User: Which surface of the target does this nanobody cover? The target is YrbA from Paulinella.

Target: MMSFQQIYQAICTLIPDAIIEIEDLTGTGDHISVQVISSTFTGLSRVKQHKLIYESLKKELTGGTIHAVVLNTKAL

Starting nanobody: QVQLVESGGGLVQAGGSLRLSCAASGRTSDITDTGWFRQAPGKEREFVAVVIGDGIMTDYAHSVKGRFTISRDNAKNTVYLQMNSLKPEDTAVYYCAVDLLFSDSDEYDYWGQGTQVTVSS

Structure prediction before any mutation:
């Protein structure tokens, strides 16, 4: 079972100042919401914010038990 | 090198549902993001929803969260937008767009021609 700590660590590797909130949307642990707040996002388009998050998480999500991630990104 | 065809638009009563499809063809293996955008007359085009990667990651505009669901059928290279609880303010031309994995662009790389959605009160 993938833990939320693994998700935190993966995001922080590429976005060291990230403030991260993870919510289990269904109570089953496989459909989660991830909010990421960072000054790194200031001046980045939505496309670039998504690419950064996807790159940070894609290896952690490969073969894992997470079936859906709903993102919310905000700049500081 | 990617072509996008939207379908599923039409006229619907408020409270109704529609399902939009965005079929991708051409060199689709590099697509990372497929998004839906909409533009009402006299307004700027606005983001609606996006599915990222193999369909695991999504994002939604606040105005549609809880009512619209984006999904991807990887076998068909098709992305769907299920629109429920439609409101007159959802009336717009809906465009799908894709972004490629290694693109440096701040904008989506390829866009469809759009499909009209009209929600009557």
């Amino acid at each position: 079972m993938m833990s939320f700590q693994q998700i935190y660590q993966a995001i922080c590797t590429l976005i060291p100042d990230a403030i991260i909130e993870i919510e289990d949307l269904t109570g089953t642990g496989d459909h989660i919401s991830v909010q990421v707040i960072s000054s790194t996002f200031t001046g980045l388009s939505r496309v670039k914010q998504h690419k950064l998050i996807y790159e940070s998480l894609k290896k952690e999500l490969t073969g894992g038990t997470i079936h859906a991630v709903v993102l919310n990104t905000k700049a500081l | 090198q990617v072509q996008l065809v939207e379908s599923g638009g039409g006229l619907v009563q408020a409270g109704g549902s529609l399902r939009l499809s965005c079929a991708a063809s051409g060199r689709t293996s590099d697509i990372t993001d497929t998004g839906w955008f909409r533009q009402a007359p006299g307004k700027e085009r606005e983001f609606v929803a996006v599915v990222i990667g193999d369909g695991i990651m999504t994002d939604y505009a606040h105005s549609v969260k809880g009512r619209f669901t984006i999904s991807r059928d990887n076998a068909k290279n098709t992305v769907y937008l299920q629109m429920n609880s439609l409101k007159p303010e959802d009336t717009a031309v809906y465009y799908c767009a894709v972004d490629l994995l290694f693109s440096d662009s701040d904008e989506y790389d390829y866009w469809g021609q759009g499909t009209q959605v009209t929600v009557s009160s």

Advisor: It covers a helical face carrying target R46, V47, K48, H50, K51 and Y54, plus the neighbouring strand around V69 and L71. Binder CDR2 runs along the strand, while CDR3 meets the lysines. Numbering is sequential along each chain, not by an antibody scheme. All structures and outcomes here are computed, so real binding may differ.

User: Does the binder with T32L+L101R retain less affinity than the starting design?

Advisor: No, it is predicted to hold more, and becomes the working design. In CDR1, T32 only grazes target K51, whereas the larger leucine packs against K51 and Y54. CDR3 position 101 stays peripheral. Leucine's nonpolar contact is a plausible cause, though neither replacement is tested alone.

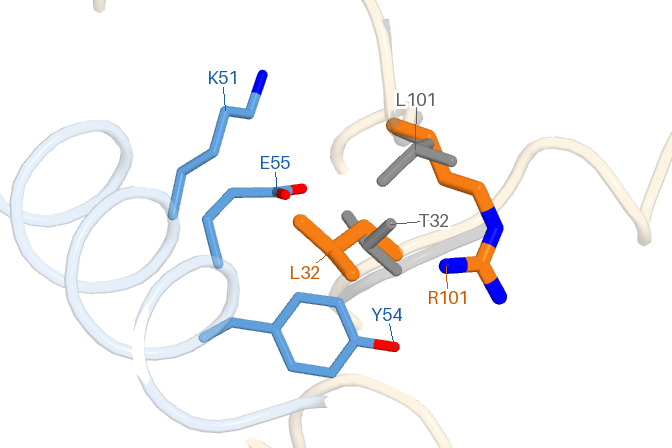
T32L+L101R beside target K51, Y54 and E55, with old side chains gray, new ones orange and target residues blue. Here and below, any dashes link polar atoms that lie close in one sampled model; only those that persist from model to model count as bonds in the text.

User: Does D59E weaken the interaction?

Advisor: Yes, the predicted weakening is large, so D59 stays. This CDR2 aspartate hydrogen-bonds to target H50. Glutamate keeps the charge and reaches further, but the variant has no reliable pose to explain the loss.

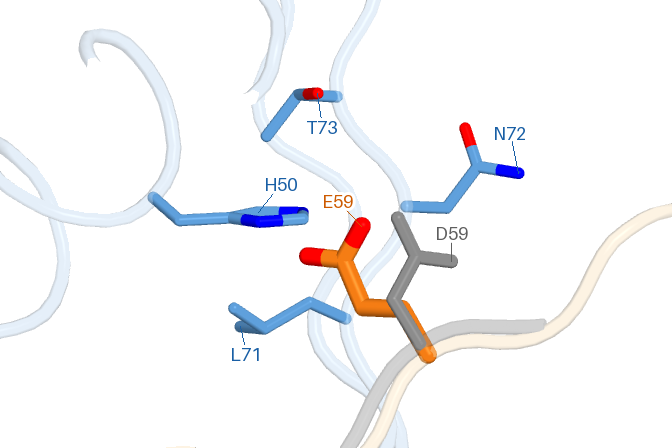
D59E laid onto the earlier pose, near target H50, L71, N72 and T73.

User: How would you characterise T58Y?

Advisor: Predicted binding is essentially unchanged, and T58 stays. Both residues pair with target V69 and L71 through backbone hydrogen bonds, which probably explains the tolerance. Tyrosine's added contact with target A68 brings no evident benefit.

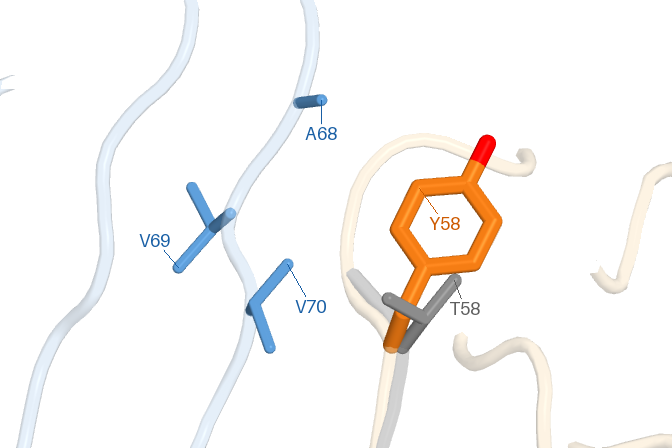
T58Y beside target A68, V69 and V70.

User: Is I56V+D59E+D99T neutral?

Advisor: No, it is predicted to be beneficial, and all three carry forward. In CDR2, V56 keeps the backbone bond to target V69, while its packing shifts from V69 to I66. E59 retains the hydrogen bond to target H50, packs against L71 and N72, and bonds to the T73 backbone. In CDR3, T99 still touches target V47 but gives up the K51 salt bridge. Since D59E fares badly alone, its effect apparently depends on the accompanying replacements.

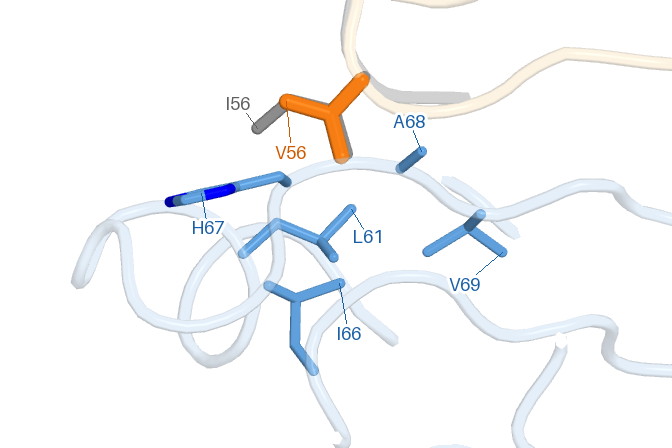
I56V among target L61, I66, H67, A68 and V69.

User: Would S103I+D106Y make a stronger or weaker binder?

Advisor: Much weaker, by prediction, so neither is kept. CDR3 position 103 keeps its backbone bond to target K51. Y106 still touches target S45 and K48, but loses aspartate's side-chain bond to the serine and salt bridge to the lysine, a likely cost.

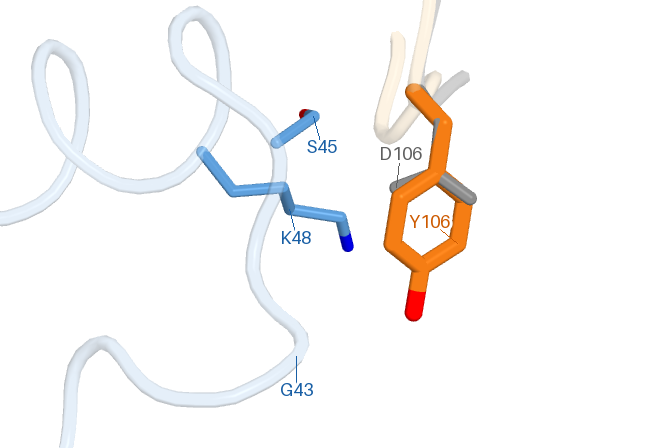
D106Y near target G43, S45 and K48.

User: What should Y108K do to complex formation?

Advisor: It is predicted to disfavour it strongly, so Y108 stays. This CDR3 ring rests against target V47. Lysine removes the ring and brings positive charge toward an already basic face, but that explanation is tentative because the variant's placement is uncertain.

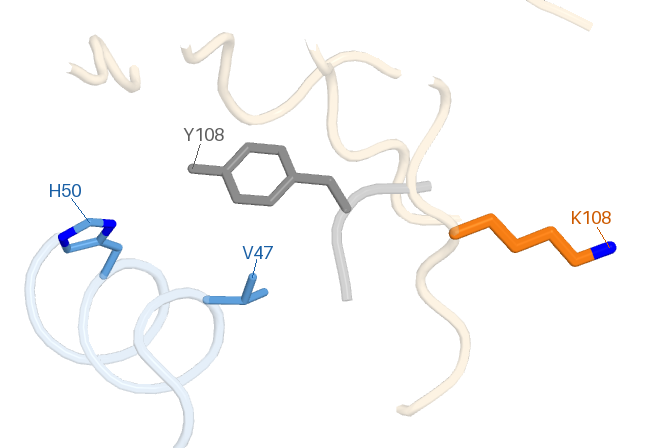
Y108K laid onto the earlier pose, near target V47 and H50.

User: Does G53N+V56A retain less affinity than the working design?

Advisor: Yes, far less is predicted, and both are dropped. In CDR2, G53 skims target Y54, while V56 packs against I66 and A68. Asparagine might strain the loop and alanine might leave a gap, but no dependable pose emerges to distinguish these possibilities.

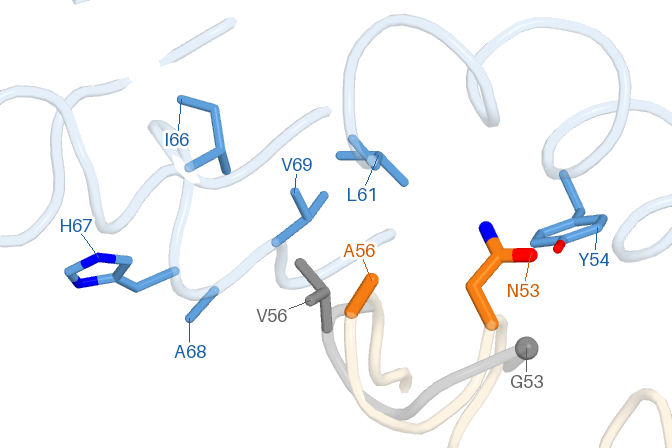
G53N+V56A laid onto the earlier pose, near target Y54, L61 and I66 to V69.

User: Does S103N+D104Y weaken the interaction?

Advisor: Yes, greatly in the prediction, so neither stays. N103 preserves the backbone bond to target K51, but Y104 trades a salt bridge with target K48 for no lasting contact. Losing that CDR3 charge may outweigh a new bond from binder E59 to target T73, although N103 could also contribute.

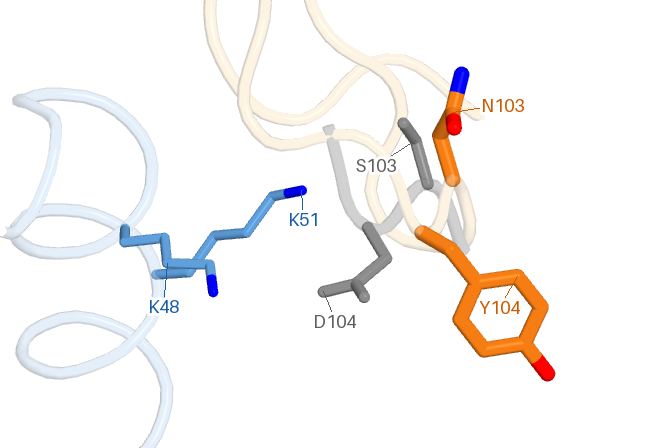
S103N+D104Y beside target K48 and K51.

User: What is the binding outcome of D33M?

Advisor: Predicted binding improves, and M33 joins the working design. The CDR1 aspartate hardly reaches target H50, whereas methionine packs against both V47 and H50, suggesting this spot suits a flexible nonpolar chain. Binder E59 also gains contacts with target T73, and T99 shifts from target V47 to K51, though T58 loses a bond to target V69.

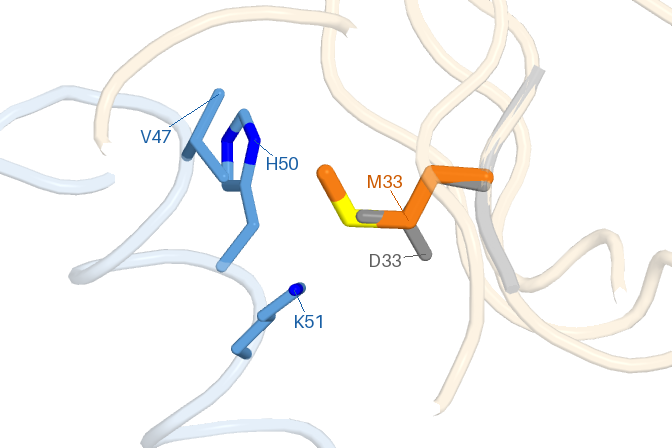
D33M beside target V47, H50 and K51.

User: Is M33T+E59Y+S103E a neutral change?

Advisor: No, it is predicted to be highly detrimental and is discarded. The short T33 loses methionine's packing. Y59 bonds to target R46 in place of H50 and T73, while E103 keeps the backbone bond to K51. With two contact sites altered together, blame cannot be assigned.

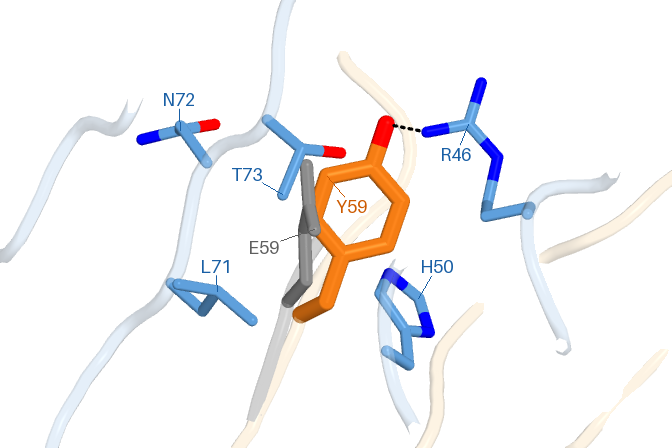
E59Y among target R46, H50, L71, N72 and T73.

User: Does D106G give a stronger or weaker binder?

Advisor: A far weaker one is expected, so D106 stays. Glycine keeps the backbone bond to target S45 but loses the side-chain bond and the K48 salt bridge. Binder D104 loses its bridge to K48 too, suggesting that D106 helps organise the loop.

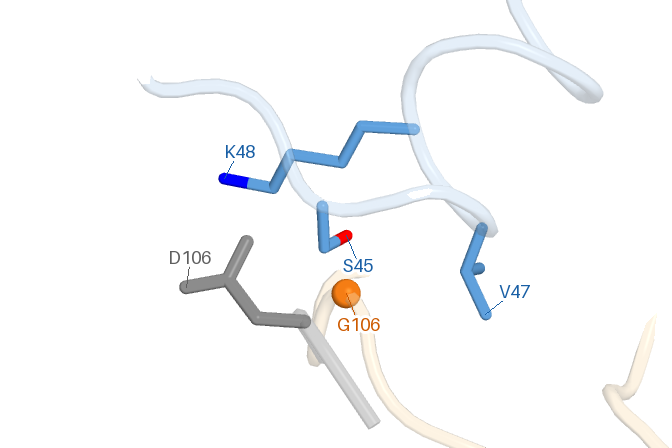
D106G near target S45, V47 and K48.

User: How should M33E+M57L affect complex formation?

Advisor: It is predicted to be disfavoured, and both methionines stay. E33 hydrogen-bonds to target H50 but leaves V47. In CDR2, M57 touches target I53, Y54, L57, L61, V69 and L71; branched leucine keeps only L61, V69 and L71. Reduced nonpolar packing at either site could be responsible.

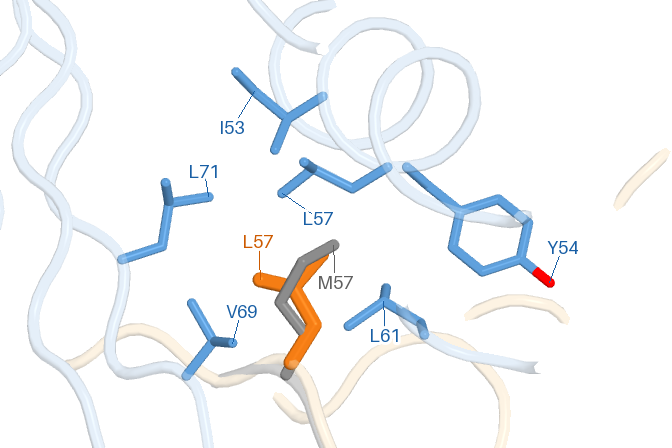
M57L among target I53, Y54, L57, L61, V69 and L71.

User: Does R101K retain less affinity?

Advisor: No, about the same is predicted, and R101 stays. Arginine merely brushes target K51 and Y54, and lysine makes no persistent contact, so there seems little to lose.

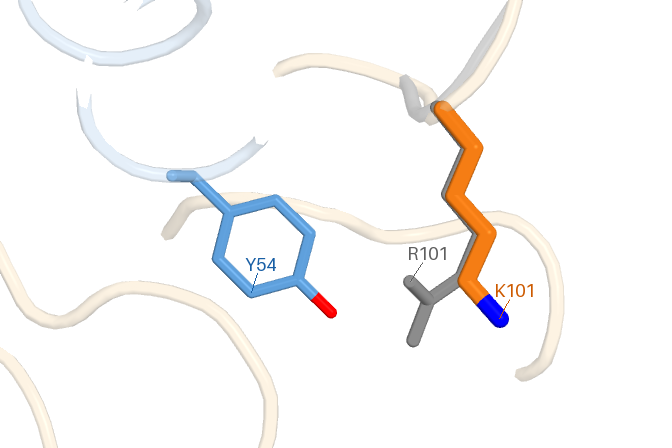
R101K near target Y54.

User: Does L32Y+V50Q weaken the interaction?

Advisor: Yes, the modelled loss is large, and neither is kept. Y32 packs against target K51 and Y54 as leucine does. In CDR2, Q50 exchanges valine's packing on target H50 for a hydrogen bond and reaches R46. Binder E59 loses its bonds to target T73 and pairs with R46, so the added bulk may rearrange the interface.

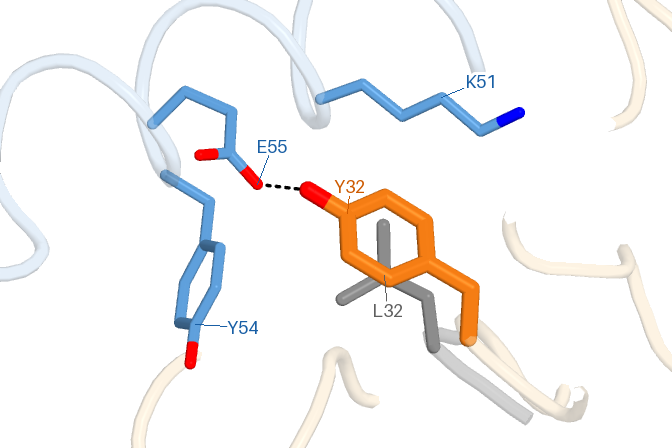
L32Y beside target K51, Y54 and E55.

User: How would you characterise D106H?

Advisor: Predicted binding is severely impaired, so D106 remains. Histidine touches target K48 and keeps the backbone bond to S45, but loses the salt bridge and side-chain bond. As with glycine and tyrosine, the missing carboxylate is the likely problem.

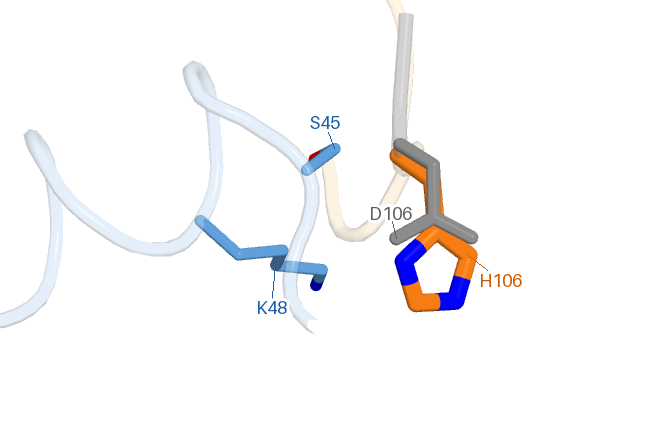
D106H beside target S45 and K48.

User: Is V50F neutral?

Advisor: No, it is predicted to be very detrimental, and V50 stays. Phenylalanine touches target R46 as well as H50, but binder L100 and D106 lose hydrogen bonds to target K51 and S45, respectively. Like glutamine, it may be too large here.

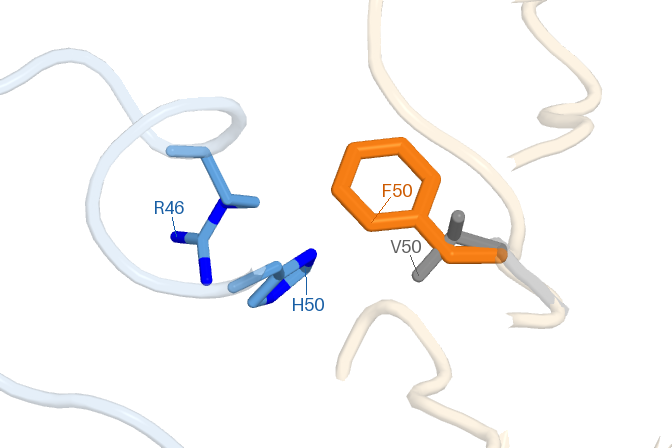
V50F beside target R46 and H50.

User: Would V56P+T58H+E59D bind more strongly or more weakly?

Advisor: Far more weakly, in the prediction, so none carries forward. P56 shifts from target H67 and A68 to L61, and H58 adds contact with A68; both keep their backbone pairing. The shorter D59 holds target H50 but loses L71, N72 and T73. That lost reach may matter, though the replacements are not separated.

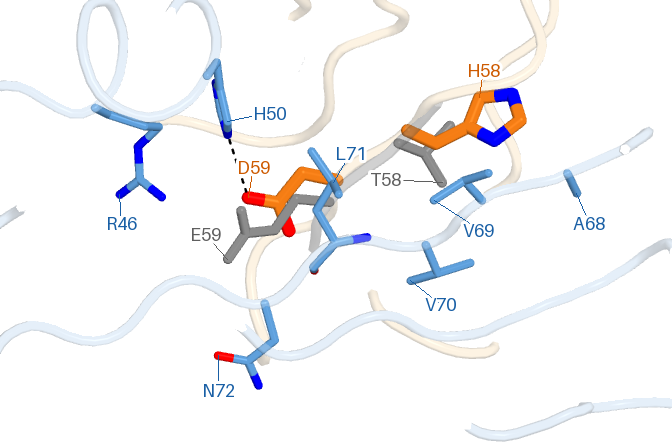
T58H+E59D near target R46, H50 and A68 to N72.

User: Which design is best overall, and what does this target want?

Advisor: The best carries T32L+D33M+I56V+D59E+D99T+L101R. It is predicted to bind far better than the start, with a confidently modelled interface.

Final nanobody: QVQLVESGGGLVQAGGSLRLSCAASGRTSDILMTGWFRQAPGKEREFVAVVIGDGVMTEYAHSVKGRFTISRDNAKNTVYLQMNSLKPEDTAVYYCAVTLRFSDSDEYDYWGQGTQVTVSS

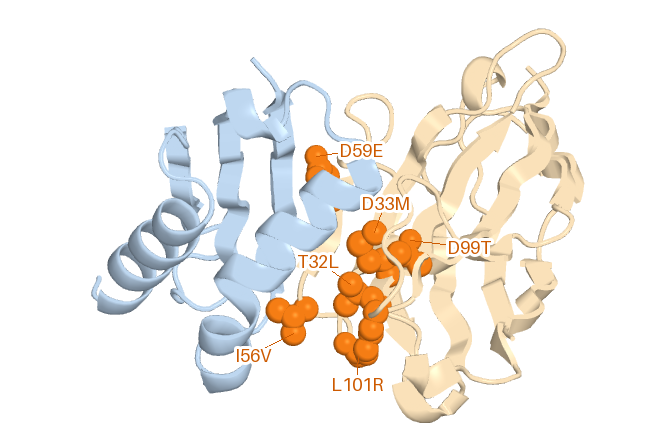
The final complex, with the target pale blue, the binder pale orange and side chains differing from the start as orange spheres.

The predictions favour nonpolar side chains against the target's helical face: binder L32 on K51 and Y54, M33 on V47 and H50, a compact V50 on H50, and Y108 on V47. Along the target's strand, they favour backbone pairing by binder V56 and T58, with flexible M57 bridging strand and helix. Binder E59 suits target H50 and T73, but succeeds only in the designs that also carry V56 and T99.

At target S45 and K48, they favour aspartate at binder 106, and probably at 104. Binder positions 58 and 101 tolerate the single replacements tried. The changes to avoid are removing those aspartates, enlarging position 50, putting lysine at 108 and, less certainly, giving up either methionine.